User: The target is a bacterial DUF2789 domain-containing protein, and the binder is an antibody Fv.

Target sequence: MELHNHSLATLFEQLGLASSQQEIESFIHRHSNELNRASELHQADFWNVGQATFLKEAKEDDANWAEVVDQLDALLRASHH

Starting design: VH: QVQLQESGPGLVKPSETLSLTCTVSGFSVSHYRLHWVRQAPGKGLEWLGVINGVERTYYNTPFTSRLTISVDTSKNQFSLKLSSVTAADTAVYYCAREYDLSFDHWGQGTLVTVSS VL: EIVLTQSPDFQSVTPKEKVTITCRASQSVRSNLHWYQQKPDQSPKLLIKHASTLESGIPSRFSGSGSGTDFTLTINSLEAEDAATYYCQQNYNLILTFGQGTKLEIK

Predicted structure:
Amino acid sequence: MELHNHSLATLFEQLGLASSQQEIESFIHRHSNELNRASELHQADFWNVGQATFLKEAKEDDANWAEVVDQLDALLRASHH
Amino acid sequence: QVQLQESGPGLVKPSETLSLTCTVSGFSVSHYRLHWVRQAPGKGLEWLGVINGVERTYYNTPFTSRLTISVDTSKNQFSLKLSSVTAADTAVYYCAREYDLSFDHWGQGTLVTVSS
Amino acid sequence: EIVLTQSPDFQSVTPKEKVTITCRASQSVRSNLHWYQQKPDQSPKLLIKHASTLESGIPSRFSGSGSGTDFTLTINSLEAEDAATYYCQQNYNLILTFGQGTKLEIK
């Protein structure tokens, strides 16, 4: 059995989202202007309730996921062209 | 190729525990939200519950006291146990994979009959 | 719990005609509403995701529309193989729900 791989791709799989590199990039571009500076990632309006709950719990309860969640957070807040 | 296959006993006695396993291929059980759905004969689809990649479960309200969903990553399987069954639990049981919030692949289903 | 109510429960239809099935949610599910087709003795099959996005491999005669609480599945120019039961499903809440189903039969 293979160890868990905590990456953007596996995070997207856990969120029930298309997880190829192209799909991840598309998601980031689609939503990059939708985060309020004062809010946490899990509070964004584009999550369903289950996705938001997973993101909050993964960040709080699993150090391995917390780093990937922070990576997604940074990507969504970055300028993109 | 993504596949899911349910297995387990087709006949279970009342008051006992219904136990099913879903064997998957083409993806890792640890990378997707995985669901159990059932359908009583002649009836509609009923969602039972889900297990996510950190092995957290959420169950439909009527089943919270009787249902356990678990995963075995070494066998690439996830399982359902439903305790204290009655005739009302007779149904076809499906496992399904969630991708992009919808269920893109389903097992073929297995009928479980609860009868003395 | 979000209740999904489909209309009609049953419809007998003629090939080549347009068929419309509705799904009404008891509270907003935004666009998190998906449609499945189930033929007799088969597993459900995903048709439409996110209210209006056609799943890969599904014929273009199928389409979906709506958001919030009112959703529609449309089959333009019905084919004989479209005889099936159709279910809507929401995945917006922690407790997922299906509509009660709409059975289509060919006249």
């Amino acid at each position: 059995m293979e160890l868990h791989n905590h990456s953007l791709a596996t995070l997207f799989e856990q969120l029930g989202l298309a997880s190829s590199q192209q799909e991840i990039e598309s998601f980031i571009h689609r939503h990059s202007n939708e985060l309020n500076r004062a809010s946490e990632l899990h509070q964004a309006d584009f999550w369903n309730v289950g996705q938001a709950t997973f993101l909050k719990e993964a960040k709080e309860d699993d150090a391995n996921w917390a780093e990937v969640v922070d990576q997604l957070d940074a990507l969504l807040r970055a300028s993109h062209h | 190729q993504v596949q899911l296959q349910e297995s387990g006993p087709g006949l279970v006695k009342p008051s006992e525990t219904l136990s099913l396993t879903c064997t998957v291929s083409g993806f890792s059980v640890s990378h997707y939200r995985l669901h159990w759905v059932r359908q009583a004969p002649g009836k509609g689809l009923e969602w039972l519950g889900v297990i996510n990649g950190v092995e957290r479960t959420y169950y439909n309200t009527p089943f919270t006291s009787r249902l356990t969903i678990s995963v075995d990553t070494s066998k690439n399987q996830f399982s359902l146990k439903l305790s204290s069954v009655t005739a009302a639990d007779t149904a076809v049981y499906y496992c399904a994979r969630e991708y992009d919030l919808s269920f893109d692949h389903w097992g073929q289903g297995t009928l479980v009959t609860v009868s003395s | 719990e979000i209740v999904l109510t489909q209309s009609p429960d049953f419809q007998s239809v003629t090939p080549k005609e347009k068929v419309t099935i509705t799904c009404r949610a008891s509270q907003s599910v935004r666009s998190n509403l998906h449609w499945y087709q189930q033929k007799p003795d088969q597993s459900p099959k995903l048709l439409i995701k996110h209210a209006s996005t056609l799943e890969s491999g599904i014929p273009s005669r199928f389409s979906g529309s709506g958001s919030g609480t009112d959703f529609t599945l449309t089959i333009n120019s019905l084919e004989a193989e479209d005889a099936a039961t159709y279910y809507c499903q929401q995945n917006y809440n922690l407790i997922l729900t299906f509509g009660q189903g709409t059975k289509l039969e060919i006249k």

How does this design sit on the target?

Reply: It has no reliable predicted placement. All structures and binding effects here are computed, not measured. H: and L: mark the binder's heavy and light chains, each numbered sequentially, and unprefixed residues are the target's. Each mutant is built on and compared with the working design, the best so far.

User: What would you anticipate from H:G53->S?

Reply: A decline in predicted binding, so the start stays. Serine adds a small polar side chain in CDR-H2, but neither version settles on the target clearly enough for contacts to explain the loss.

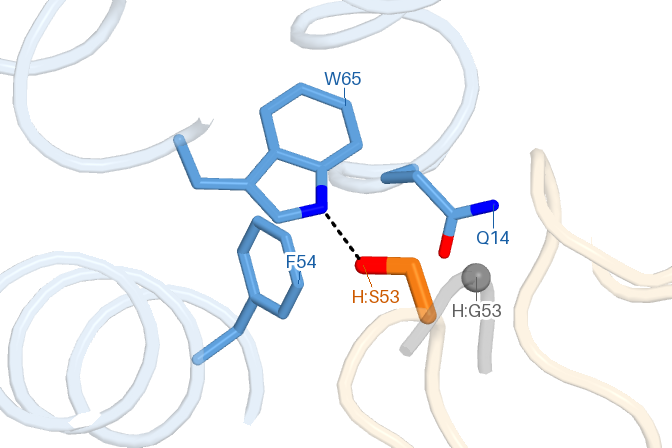
H:G53->S near Q14, F54 and W65, with the old residue gray, the new one orange and target residues blue. Throughout, dashed lines are the polar contacts of just the one model drawn; the text follows the consensus of the predictions, so the two can differ.

User: Would dropping H:L101->K from the panel mean missing a better binder?

Reply: No, predicted binding declines. This puts a positive charge in place of a hydrophobic CDR-H3 side chain. The placement stays uncertain, and so does the cause.

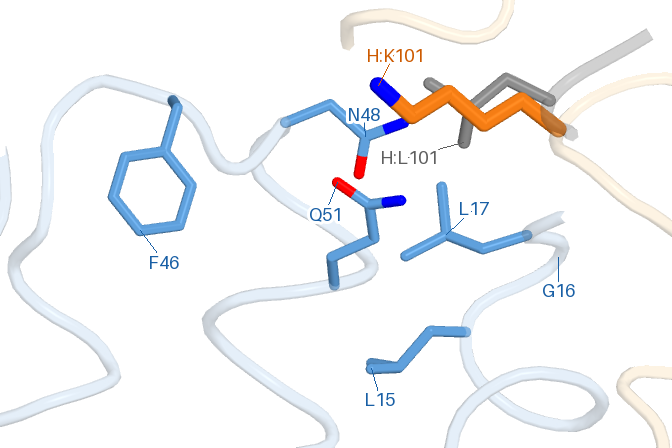
H:L101->K near G16, N48 and Q51.

User: Does H:L101->D leave affinity unchanged?

Reply: No, predicted affinity increases, and this becomes the working design. The binder now takes a defined position, with H:D101 hydrogen bonding to Q51 and, backbone to backbone, to G16 in a target loop. A short, negative hydrogen-bond acceptor seems to suit this spot better than leucine or lysine.

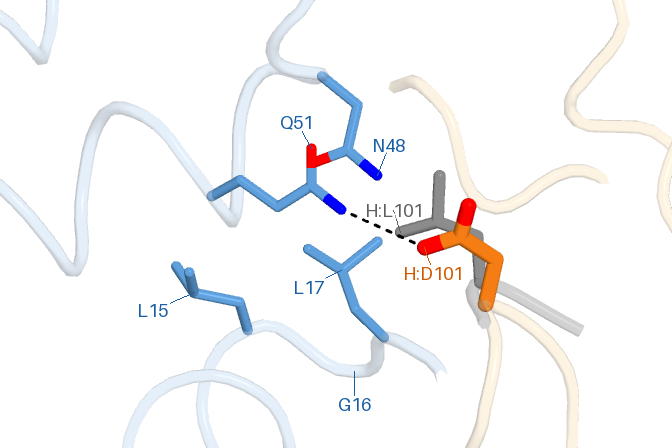
H:L101->D near G16, L17 and Q51.

User: Is binding better or worse after H:G53->A with H:R56->I?

Reply: Far worse, by prediction. In CDR-H2, H:G53 had a backbone hydrogen bond to Q14, while H:R56 lay against E57 and formed salt bridges with E57 and D61. The mutant has no dependable placement. Isoleucine cannot pair with those acids, and alanine may crowd the loop, but either swap could be responsible.

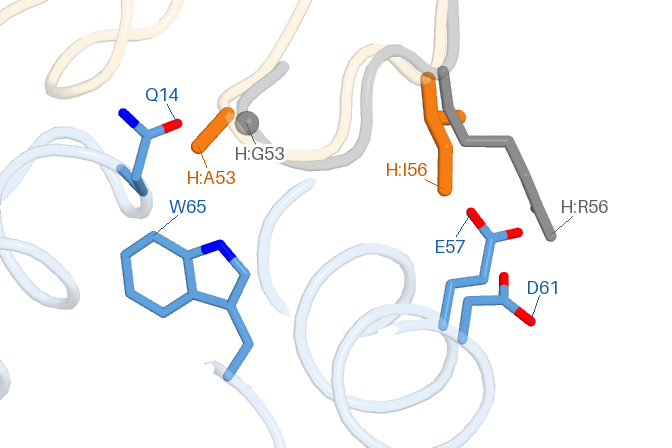
H:G53->A and H:R56->I near Q14, E57 and D61.

User: Rate H:Y99->F with L:Y92->V.

Reply: Very harmful to modelled binding. H:Y99 in CDR-H3 rested on A18 and hydrogen bonded to the S19 backbone. L:Y92 in CDR-L3 covered N48 and V49, pairing backbones with V49. Phenylalanine lacks the hydroxyl and valine the broad ring, and either loss might explain why the binder no longer finds a clear position.

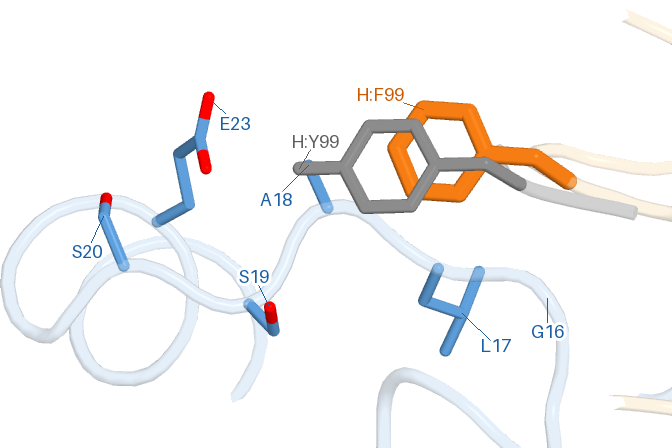
H:Y99->F near A18, S19 and E23.

User: Is H:G53->N a favorable change?

Reply: No, it is predicted to be strongly unfavorable. The defined pose, with its backbone bond from H:G53 to Q14, disappears. Serine and asparagine each hurt alone, and alanine was in a losing pair, suggesting that this position needs glycine's small size or backbone freedom.

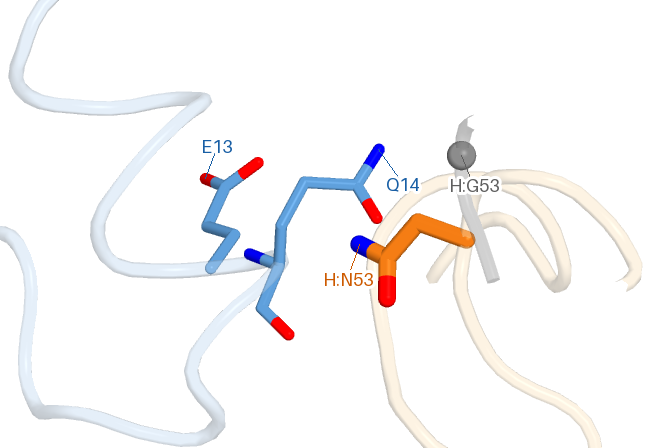
H:G53->N near E13 and Q14.

User: What would you expect from L:N93->G?

Reply: A predicted improvement, which is carried forward. This CDR-L3 position only grazes V49 before and after, so the contacts don't explain the gain. Glycine might let the loop relax beside L:Y92.

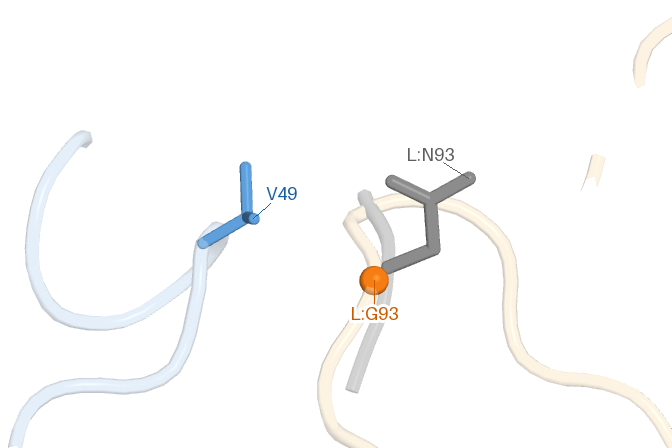
L:N93->G near V49.

User: Would skipping H:H31->Y with H:D101->N mean missing a better binder?

Reply: No, computed binding declines. In CDR-H1, H:H31's backbone bond to Q14 gives way to tyrosine lying against T10. H:N101 keeps the G16 backbone bond but loses the bond to Q51. Elsewhere, L:Y92 gains packing with V49, and H:E98 loses it with G16. The lost hydrogen bonds may outweigh the new packing, though neither swap is isolated.

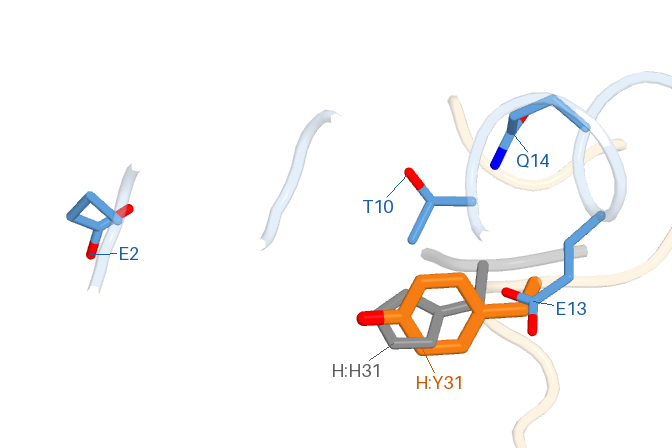
H:H31->Y near T10, E13 and Q14.

User: Does affinity stay the same with H:N52->I and H:E98->A?

Reply: No, it is predicted to rise, and both swaps enter the working design. H:N52 in CDR-H2 only brushed Q14 and F54, whereas isoleucine nestles against both, plausibly a better partner for the aromatic ring. In CDR-H3, H:A98 gives up glutamate's contact with G16.

The neighbors shift too. H:H31 gains a hydrogen bond to E13, and H:R33 bonds to the Q14 backbone and meets L15. H:G53 loses its Q14 bond, and H:R56 lets go of E57. The credit belongs to the pair.

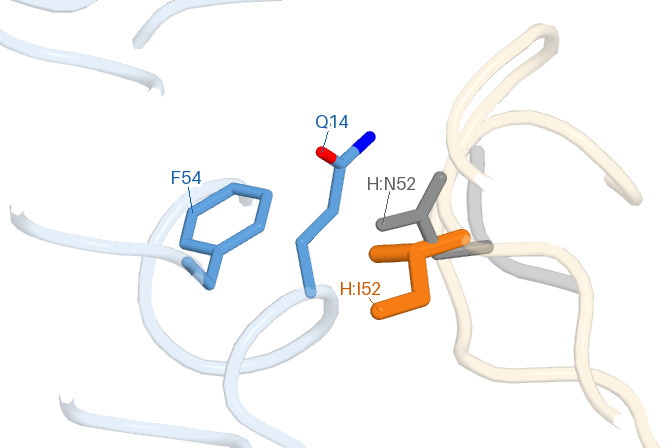
H:N52->I near Q14 and F54.

User: Would it bind better or worse after H:I52->K?

Reply: Much worse, the prediction says. Isoleucine's fit against Q14 and F54 is replaced by no clear placement at all. Burying a long, charged side chain beside F54 is probably costly.

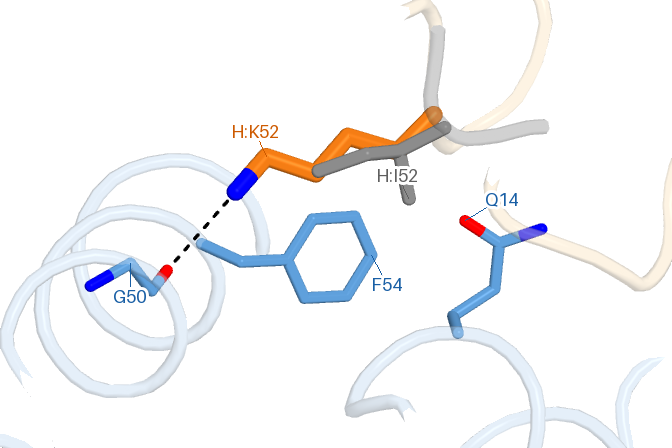
H:I52->K near Q14, G50 and F54.

User: How would you rate H:Y32->H?

Reply: About neutral for predicted binding, so tyrosine stays. Either ring in this CDR-H1 position leans on E13, although histidine drops the hydrogen bond to it. H:R33 gains packing with G16, while H:H31 loses it with T10. That E13 bond appears dispensable.

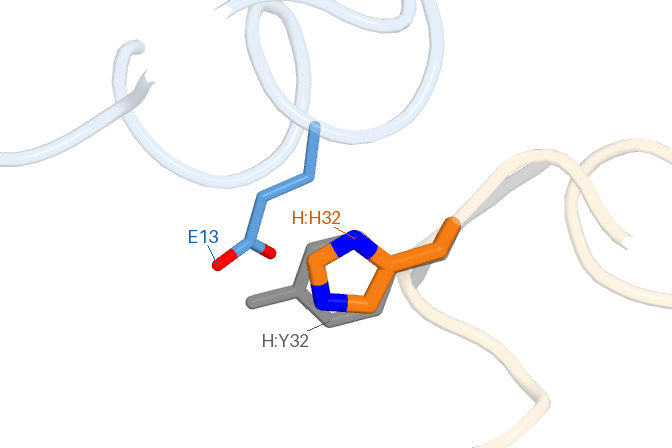
H:Y32->H near E13.

User: Is H:R33->E with H:D100->N favorable?

Reply: No, modelled binding falls sharply. H:R33 in CDR-H1 lay across Q14 and L15, hydrogen bonding to their backbones and that of G50. Glutamate merely rests against G16. In CDR-H3, H:D100's backbone bond to G16 and packing with A18 fade to glancing contacts.

H:S30 and H:H31 also lose bonds to Q14, and H:H31 leaves T10, although L:R30 gains contact with D45. Glutamate cannot donate hydrogen bonds to backbone carbonyls as arginine does, a plausible cause that this pair cannot confirm.

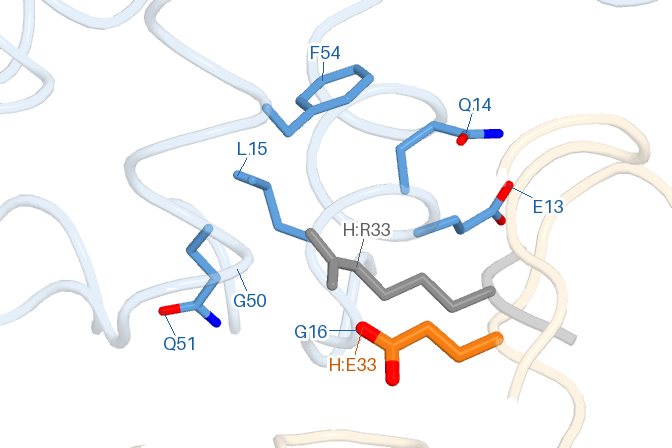
H:R33->E near Q14, L15, G16 and G50.

User: What do you anticipate from H:A98->E with L:N32->D?

Reply: Better predicted binding, and both swaps are kept. The glutamate restored at H:98 reaches G16, where alanine had no lasting contact. H:H31 gains a backbone bond to Q14, and H:R56 recovers its salt bridge with E57. L:D32 in CDR-L1 only skims N48, as asparagine did. The visible changes lie in the heavy chain, but either swap could contribute.

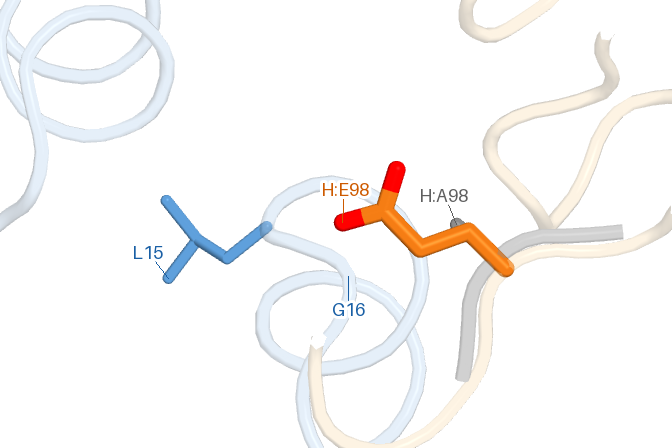
H:A98->E near L15 and G16.

User: If I leave out H:H31->N with H:D100->W, do I miss a better binder?

Reply: No, binding is expected to decline. H:N31 still pairs backbones with Q14, but loses histidine's additional bond there and its packing with T10. H:W100 keeps the G16 bond and A18 contact and also reaches E23. The added bulk may fail to offset the CDR-H1 losses, or may carry its own cost.

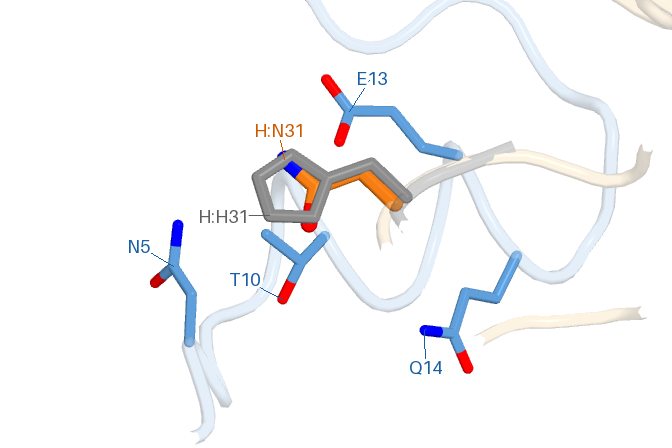
H:H31->N near T10, E13 and Q14.

User: Do H:H31->D and H:R56->E leave affinity unchanged?

Reply: No, predicted affinity drops steeply. H:H31 had engaged T10 and Q14, while H:R56 lay on F54 and paired with E57. The mutant has no trustworthy pose. Both swaps bring negative charge toward an acidic surface, near E13 and E57, so repulsion is a reasonable inference.

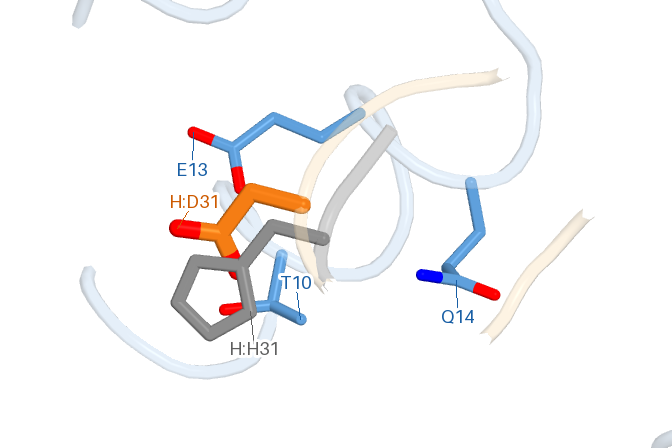
H:H31->D laid onto the earlier design's pose, near T10, E13 and Q14.

User: Which design ranks best overall?

Reply: The one carrying H:N52->I, H:L101->D, L:N32->D and L:N93->G. Its predicted binding is far better than the start's, with moderate confidence in the modelled interface.

Final design: VH: QVQLQESGPGLVKPSETLSLTCTVSGFSVSHYRLHWVRQAPGKGLEWLGVIIGVERTYYNTPFTSRLTISVDTSKNQFSLKLSSVTAADTAVYYCAREYDDSFDHWGQGTLVTVSS VL: EIVLTQSPDFQSVTPKEKVTITCRASQSVRSDLHWYQQKPDQSPKLLIKHASTLESGIPSRFSGSGSGTDFTLTINSLEAEDAATYYCQQNYGLILTFGQGTKLEIK

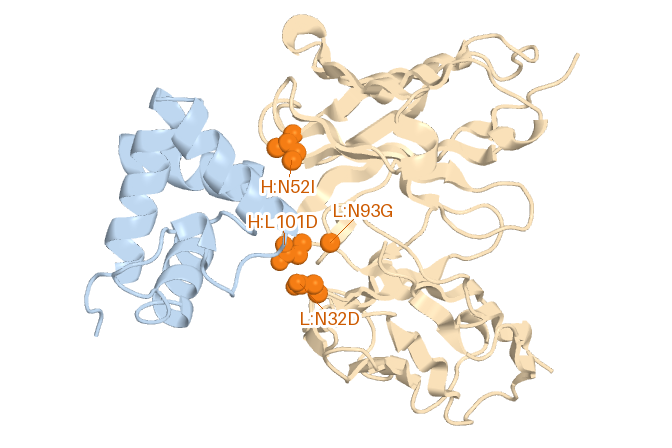
The whole final complex, with the target pale blue, the binder pale orange and side chains that differ from the start as orange spheres.

User: What does this target want from a binder?

Reply: The predictions favor hydrogen bonds along the target's Q14 to G16 stretch, supplied by arginine at H:33 and the backbones of H:S30, H:H31, H:D100 and H:D101. Aspartate at H:101, which also reaches Q51, has direct support from a lone swap.

Along the helix bearing F54 and E57, they favor hydrophobic isoleucine at H:52 and positive arginine at H:56, with H:Y58 contacting T53 and E57. Tyrosines also cover A18, S19 and E23 from H:99, and N48 and V49 from L:92. Glycine is preferred at H:53 and L:93, while H:32 accepts tyrosine or histidine.

They argue against side chains at H:53 and lysine at H:52 or H:101. On the less specific evidence of paired swaps, they also disfavor replacing H:H31, H:Y99 or L:Y92, and turning H:R33 or H:R56 into an acid.